Side-chain changes in an antibody Fv modelled against an orphan protein

The target is a small orphan protein, or possibly one domain of it, and the binder is an antibody Fv. All structures are models, and every binding outcome is predicted from them rather than measured.

Target sequence: MSYPKIIIYNEEIEIAHQQSDVDCFLYGISEHEQKNVRVLEESGTYHTLLGKACQPLSADELGVYVKHYLANEGQCCLSKIQQLSPQQAFDLLAIN

Starting heavy and light chains: VH: DVQLQESGPSLVKPSQTLSLTCSVTGDSITSNARSWIRKFPGNRLEYMGFVDGEGGTYYNPSLKSRISITRDTSKNQYYLDLNSVTTEDTATYYCANTLDGYWGQGTLVTVSA VL: DIVLTQSPATLSVTPGNSVSLSCRASQSVSHFLHWYQQKSHESPRLLIKYAKVLNSGIPSRFSGSGSGTDFTLSINSVETEDFGMYFCQQSFSDISTFGGGTKLEIK

The predicted pose of the binder on its target:
Amino acid sequence: MSYPKIIIYNEEIEIAHQQSDVDCFLYGISEHEQKNVRVLEESGTYHTLLGKACQPLSADELGVYVKHYLANEGQCCLSKIQQLSPQQAFDLLAIN
Amino acid sequence: DVQLQESGPSLVKPSQTLSLTCSVTGDSITSNARSWIRKFPGNRLEYMGFVDGEGGTYYNPSLKSRISITRDTSKNQYYLDLNSVTTEDTATYYCANTLDGYWGQGTLVTVSA
Amino acid sequence: DIVLTQSPATLSVTPGNSVSLSCRASQSVSHFLHWYQQKSHESPRLLIKYAKVLNSGIPSRFSGSGSGTDFTLSINSVETEDFGMYFCQQSFSDISTFGGGTKLEIK
């Protein structure tokens, strides 16, 4: 598995730089519901936690989820973001 | 290939309205914000404002009510109107998608009597 | 307004040497700081986005560092095509601001 990667569950998103970030994100998600977690790789490919290909987010969905994440991190003034490609999402989330 | 191209007059008289068009190919103007930026003589850049993907507008307070940015999504074009120009508005005007770093060629507009 | 102060105003360098250009923000812009190159009679060219991400198609001799208020653009082994103006831009606020620029010229 390579890092960074983006972990997605429902409308929640997180950038993971190491396995402990993934484990922290999964905390409180039941083993049954972990089947619904999606992983976005820097290549732009989506897979489940078990590595099976899964349905990508649309550019609109990815835009909304990243905006919500950044707003929760205290970033204001996100009015310029509507649609994001995977690469644009990684670029935006490439903070420490 | 994404391309942006400014068009409009190169000479405008004081007190008139400066009107420019940005024509966009290779991308929809509704995907992200579309900006107008100008460069004055002496290499000073000023961000004038943008229209977001939903049609909302955001303007530099320094331009107050003089600026209007509009769009026509069916033509994939967006527009700048700057009212009541003076010689201090002489600049090269750019349309841009600054999120992705795409800029037009720029068009020099001279305001002169 | 967030003021971006670039230094030096002019930087003279012999091709093959390395340089660093500074951009300081009047308040934190987090990582929302971008670097552009503009040559005479051309539009700005995005080099570095989000402080340190190399834009597609930009040579690897360009790099960016910093966060918050202090940012650096570095050019390893300057080439003759690198001469021109360099601007920083913040996108932390809806209405962006630009630095005053650094002119990179041949020594």

Numbering runs sequentially along each chain and follows no antibody scheme. The site consists of a target loop from Gln75 to Leu84 and nearby helical residues, including Gln88, Asp91 and Leu92. At the start, heavy CDR-H1 and CDR-H2 lie along target residues 79 to 83, and CDR-H3 reaches target Gln88. The light chain covers target residues 75 to 77, Lys80 and the helix around Asp91. Each round is compared with the parent, the best design up to that point.

Round 1. Heavy D100S + light V53H ranks far lower than the parent. Heavy Asp100 in CDR-H3 hydrogen-bonds to target Gln88, while light Val53 in CDR-L2 only grazes target Asp91 and Ala94. Serine may be too short to keep the bond, and histidine may crowd the helix. The variant has no reliable pose, however, and the two effects cannot be separated.

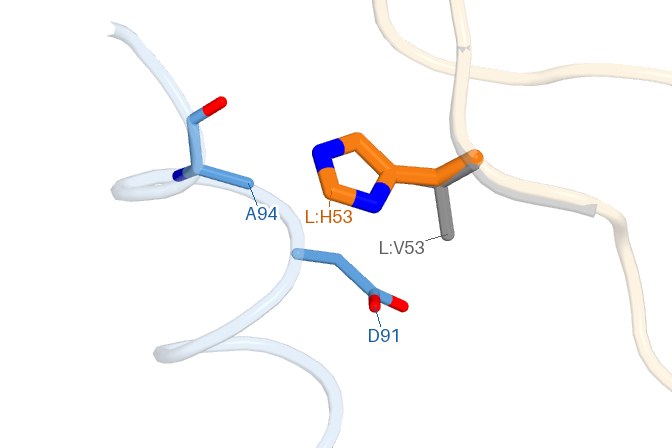
Light V53H is overlaid on the parent's pose near target Asp91 and Ala94, with the old side chain gray, the new one orange and target residues blue. These views use one predicted model apiece and draw its polar contacts as dashes; some don't hold up in repeat predictions, and the text doesn't count them.

Round 2. Heavy N32R + light F92Y is strongly disfavored by the calculation. In the parent, heavy Asn32 in CDR-H1 hydrogen-bonds to the backbone of target Gln82 and Gln83, and light Phe92 in CDR-L3 rests against target Gln75 and Cys76. A long, charged arginine seems a poor substitute for a compact amide so near the backbone. No dependable complex emerges, and the tyrosine's added hydroxyl may also contribute.

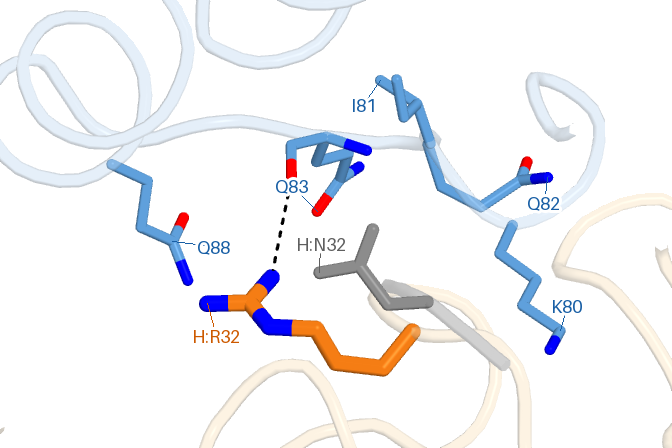
Heavy N32R is shown with target Lys80 to Gln83 and Gln88.

Round 3. For heavy T98D, the predicted effect is large and positive. Heavy Thr98 in CDR-H3 has no lasting contact with the target, whereas aspartate forms a salt bridge with target Lys80. Heavy Tyr47 also gains a hydrogen bond to that lysine, and heavy Asp52 and Glu54 settle against target Gln82, although heavy Tyr58 loses its hydrogen bond to target Ser79. Supplying a countercharge for the lysine is the likely source of the gain. This variant becomes the parent.

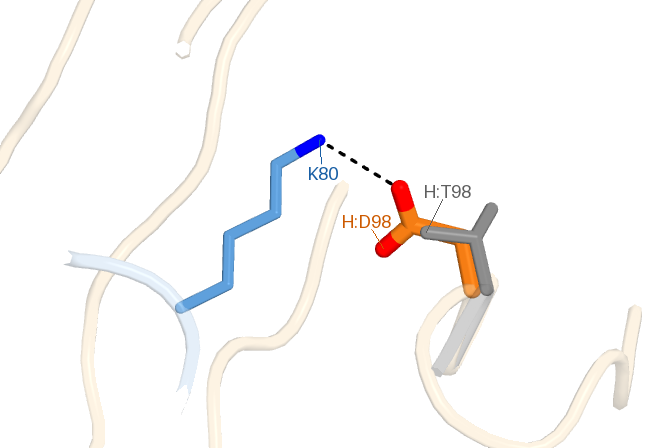
Heavy T98D is shown beside target Lys80.

Round 4. Heavy D52E + light F92L is much less likely to bind, by the model. In CDR-H2, the longer Glu52 trades packing against target Gln82 for a hydrogen bond, and neighboring heavy Glu54 loses its own contact with that residue. Light Leu92 merely brushes target residues 75 to 77, where phenylalanine lay against Cys76. The new hydrogen bond apparently does not make up for the lost packing.

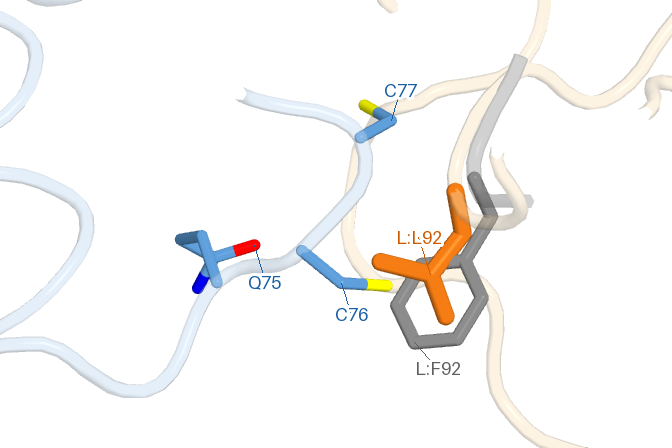
Light F92L is shown with target Gln75, Cys76 and Cys77.

Round 5. Heavy Y58E + heavy D98P is predicted to be highly deleterious, and the model cannot place the variant with confidence. Proline removes the charge that pairs with target Lys80 and constrains the CDR-H3 backbone. Glutamate removes the CDR-H2 ring that lies against target Ser79. Either loss could account for the result.

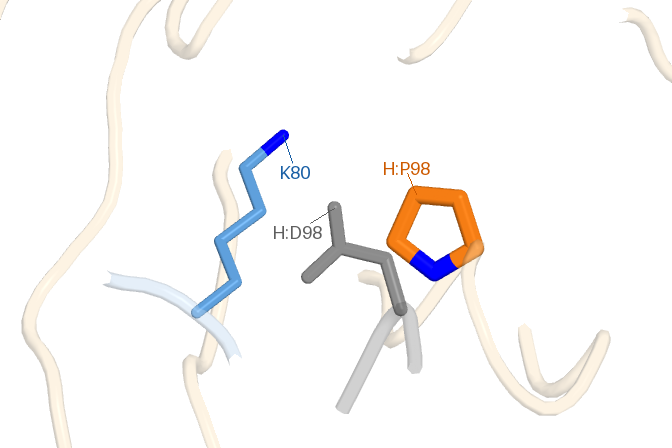
Heavy D98P is shown beside target Lys80.

Round 6. Heavy Y58F + heavy D100V ranks lower. Heavy Phe58 still packs against target Ser79, but heavy Val100 can only touch target Gln88, to which aspartate hydrogen-bonds. Heavy Asp52 and Glu54 also leave target Gln82, and light Asp94 loses a hydrogen bond to target Ser79. A polar partner may suit Gln88 better, although the missing tyrosine hydroxyl could matter too.

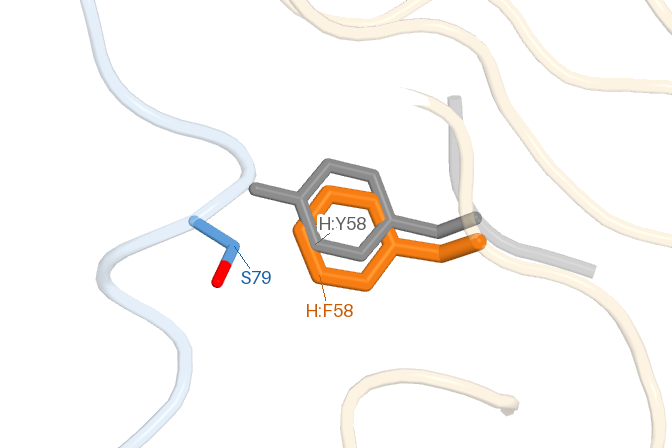
Heavy Y58F is shown beside target Ser79.

Round 7. With heavy G53Y + light F92Q, the predicted effect is strongly negative. Heavy Gly53 in CDR-H2 bonds to target Gln82 through its backbone. Tyrosine instead packs against target Ile81 and Gln82 and hydrogen-bonds to target Lys67. Meanwhile, heavy Phe50 loses target Ser79, heavy Asp52 and Glu54 lose target Gln82, and light Gln92 keeps only a faint contact near target Cys76. The bulky ring may win its contacts by displacing the rest of CDR-H2, though its effect is not isolated.

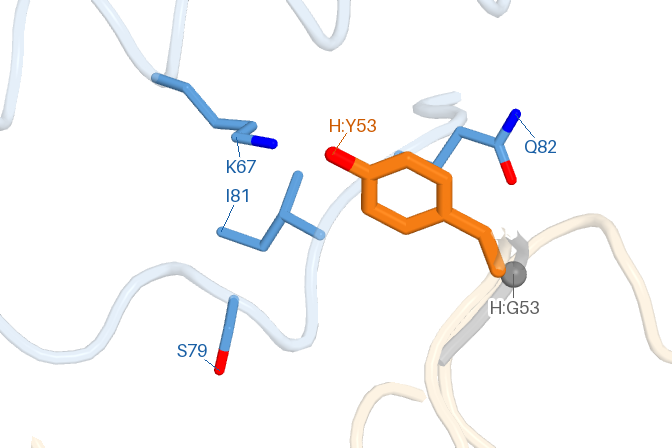
Heavy G53Y is shown with target Lys67, Ser79, Ile81 and Gln82.

Round 8. Light S91G is predicted to be neutral. This CDR-L3 serine only skims target Cys76, Cys77 and Lys80, and glycine makes no persistent contact. The side chain appears to add little, and the parent is retained.

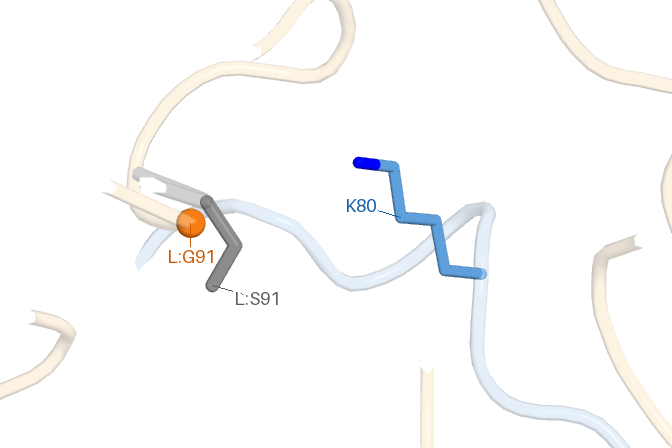
Light S91G is shown near target Lys80.

Round 9. Heavy N32Q ranks far below the parent. Glutamine keeps the hydrogen bond to the backbone of target Gln83 but loses the one to Gln82. The backbone bond between heavy Ala33 and target Lys80 also disappears, as does the packing of heavy Asp52 and Glu54 on target Gln82. Because the amide is preserved and nothing else is changed, length is the probable cause: one extra methylene seems enough to disturb the pairing of the two loops.

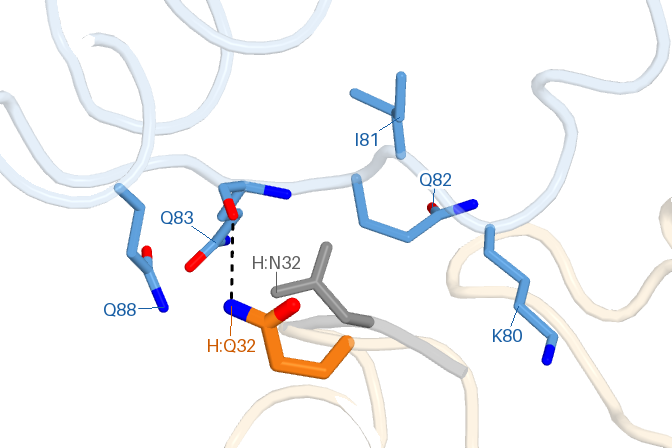
Heavy N32Q is shown with target Lys80 to Gln83 and Gln88.

Round 10. The calculation heavily disfavors heavy L99A + light K49L and finds no convincing pose for it. Light Lys49, a framework residue, packs against target Asp91 and forms a salt bridge with it, which leucine cannot do. Heavy Leu99 in CDR-H3 lightly touches target Ile81, Leu84 and Gln88. Losing the charge pair is a plausible cause, but alanine could also leave a gap at the interface.

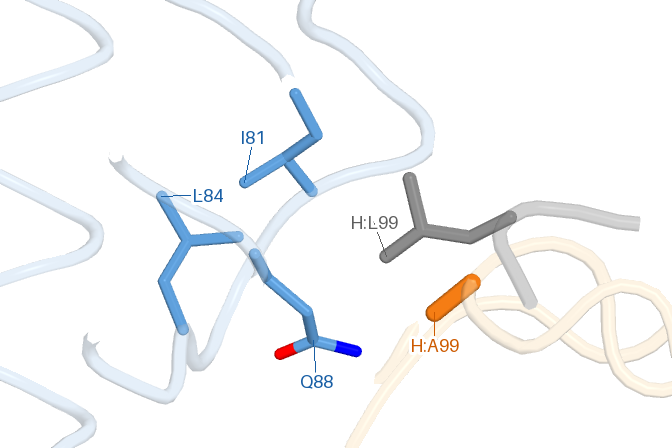
Heavy L99A is overlaid on the parent's pose near target Ile81, Leu84 and Gln88.

Round 11. Heavy D52H makes binding much less likely, by the model. Histidine packs against target Gln82 as aspartate does, so the contacts do not explain the drop. Taken with round 4, the result suggests that this CDR-H2 position prefers a short side chain.

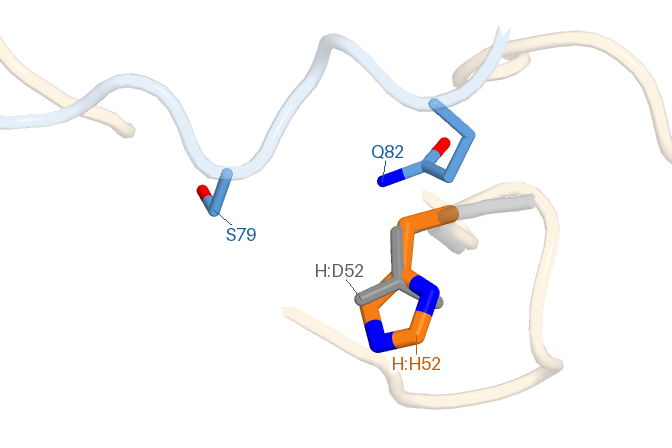
Heavy D52H is shown with target Ser79 and Gln82.

Round 12. Heavy A33E + light F92Y has a large negative predicted effect and yields no trustworthy pose. Heavy Ala33 in CDR-H1 packs against target Lys80 and shares a backbone hydrogen bond with it. Glutamate might seem a natural partner for lysine, but there may be no room for it here. The change at light Phe92, beside target Cys76, again prevents a clean attribution.

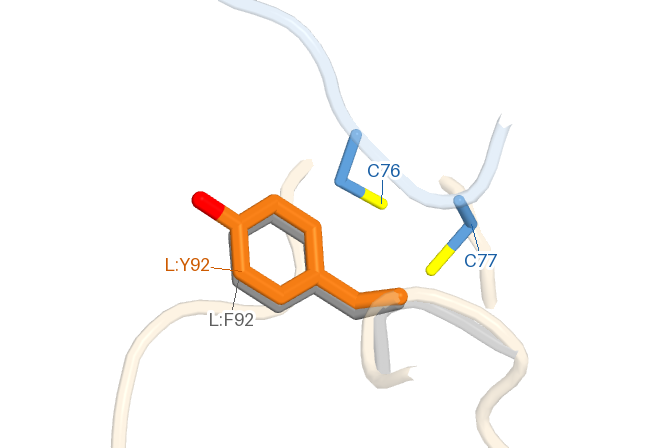
Light F92Y is overlaid on the parent's pose near target Cys76 and Cys77.

Round 13. Heavy D98E + light F32W is favored by the calculation. Heavy Glu98 preserves the salt bridge with target Lys80. In CDR-L1, light Phe32 packs against target Gln75 and Cys76, whereas tryptophan hydrogen-bonds to Gln75 and packs against Gln75, Leu78 and Leu92. Light Val53 also comes to rest on target Asp91. The indole, with its broad face and NH donor, seems well matched to this partly polar, partly hydrophobic patch. Both changes pass into the new parent.

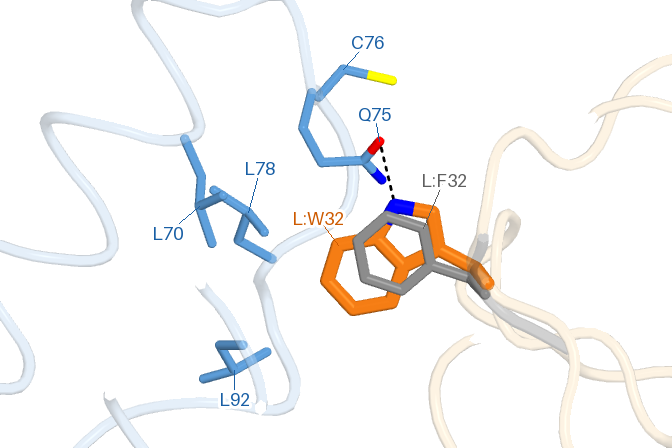
Light F32W is shown with target Leu70, Gln75, Cys76, Leu78 and Leu92.

Round 14. Heavy N32H + heavy F50E is predicted to be severely deleterious, leaving the pose unresolved. Histidine replaces the asparagine that bonds to the backbone of target Gln82 and Gln83, and it is probably too bulky for that role. Glutamate removes the CDR-H2 ring that covers target Ser79 and Lys80. Their separate costs are unknown.

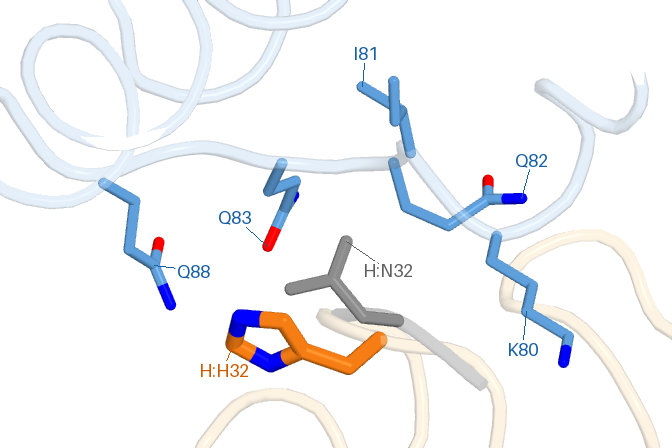
Heavy N32H is shown with target Lys80 to Gln83 and Gln88.

Round 15. Heavy S31T + heavy G53P ranks much lower. In CDR-H1, Thr31 keeps the serine's packing and backbone bond with target Gln83. Heavy Pro53, which has no backbone NH, touches target Gln82 without the glycine's hydrogen bond. Heavy Phe50 and Tyr58 also lose their packing on target Ser79, and heavy Glu54 loses target Gln82. As these losses all fall in CDR-H2, proline is the likelier cause.

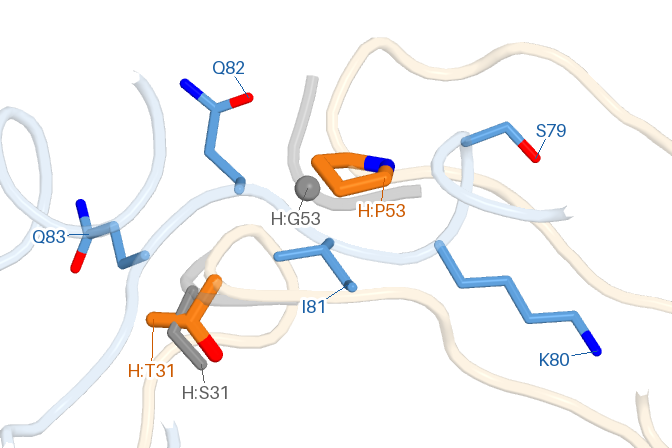
Heavy S31T + heavy G53P is shown with target Ser79 to Gln83.

Round 16. Light W32F is less likely to bind, by the model. Phenylalanine still packs against target Gln75 and Leu92, but it loses the hydrogen bond to Gln75 and the contact with target Leu78. Heavy Leu99 also ceases to pack against target Gln88. Since heavy Glu98 remains, this reversal shows that the tryptophan has a predicted benefit of its own, and it stays in the parent.

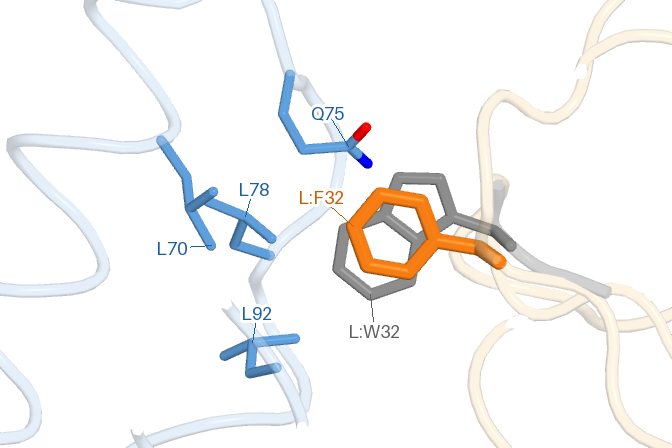
Light W32F is shown with target Leu70, Gln75, Leu78 and Leu92.

Round 17. The calculation strongly disfavors heavy A33S + light V53I. Serine puts a hydroxyl where heavy Ala33 meets target Lys80, and isoleucine adds bulk where light Val53 meets target Asp91. Both sites may be too snug for additions, but without a credible pose the cause remains uncertain.

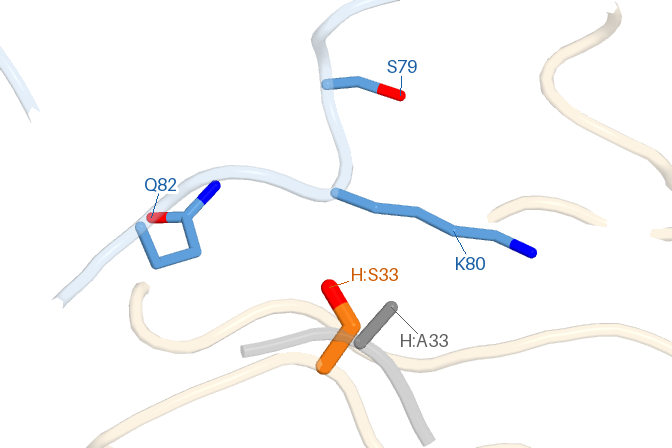
Heavy A33S is shown with target Ser79, Lys80 and Gln82.

Round 18. Heavy E54D ranks about level with the parent, which is kept. Shortening this CDR-H2 side chain preserves its charge and reduces its packing against target Gln82 to a glancing touch. That contact therefore seems to count for little by itself.

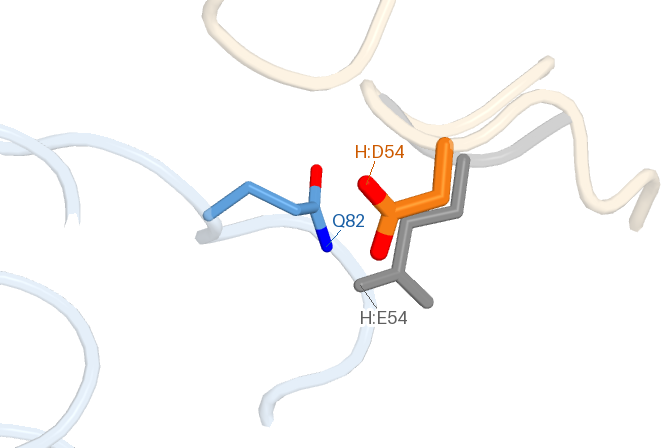
Heavy E54D is shown beside target Gln82.

The best design overall is that of round 13, which differs from the start by heavy T98E + light F32W. It ranks far higher than the starting design, and its interface is modelled with confidence.

Final heavy and light chains: VH: DVQLQESGPSLVKPSQTLSLTCSVTGDSITSNARSWIRKFPGNRLEYMGFVDGEGGTYYNPSLKSRISITRDTSKNQYYLDLNSVTTEDTATYYCANELDGYWGQGTLVTVSA VL: DIVLTQSPATLSVTPGNSVSLSCRASQSVSHWLHWYQQKSHESPRLLIKYAKVLNSGIPSRFSGSGSGTDFTLSINSVETEDFGMYFCQQSFSDISTFGGGTKLEIK

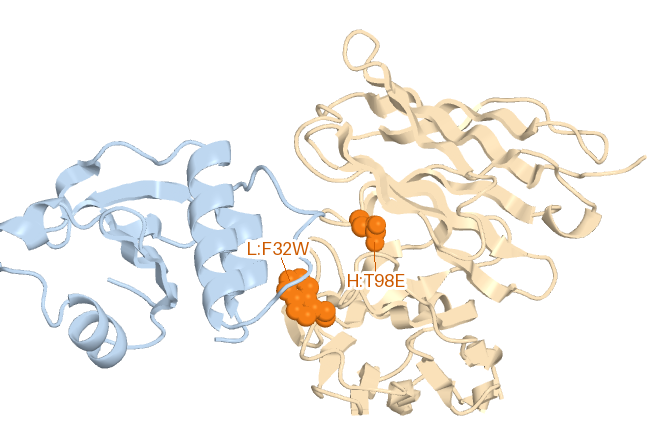
The final complex is shown with the target pale blue, the binder pale orange and the side chains that differ from the start as orange spheres.

The predictions favor, above all, an acidic side chain at heavy 98 to pair with target Lys80, and either aspartate or glutamate makes that bridge. They also favor tryptophan at light 32, where it bonds to target Gln75 and covers target Leu78 and Leu92. Along target residues 80 to 83, they favor a close fit with compact side chains. Single changes support heavy Asn32 and Asp52, while the case for heavy Ala33 and Gly53 rests on paired changes.

Paired changes likewise suggest keeping light Lys49 opposite target Asp91, heavy Asp100 opposite target Gln88, aromatic rings at heavy 50 and 58 over target Ser79, and phenylalanine at light 92. Light 91 and heavy 54 each tolerate the smaller residue tried. What the predictions argue against is added length or bulk where CDR-H1 and CDR-H2 meet the target loop, proline at heavy 53 or 98, and the removal of a charge partner. A new contact is of little predicted value when established ones are lost along with it.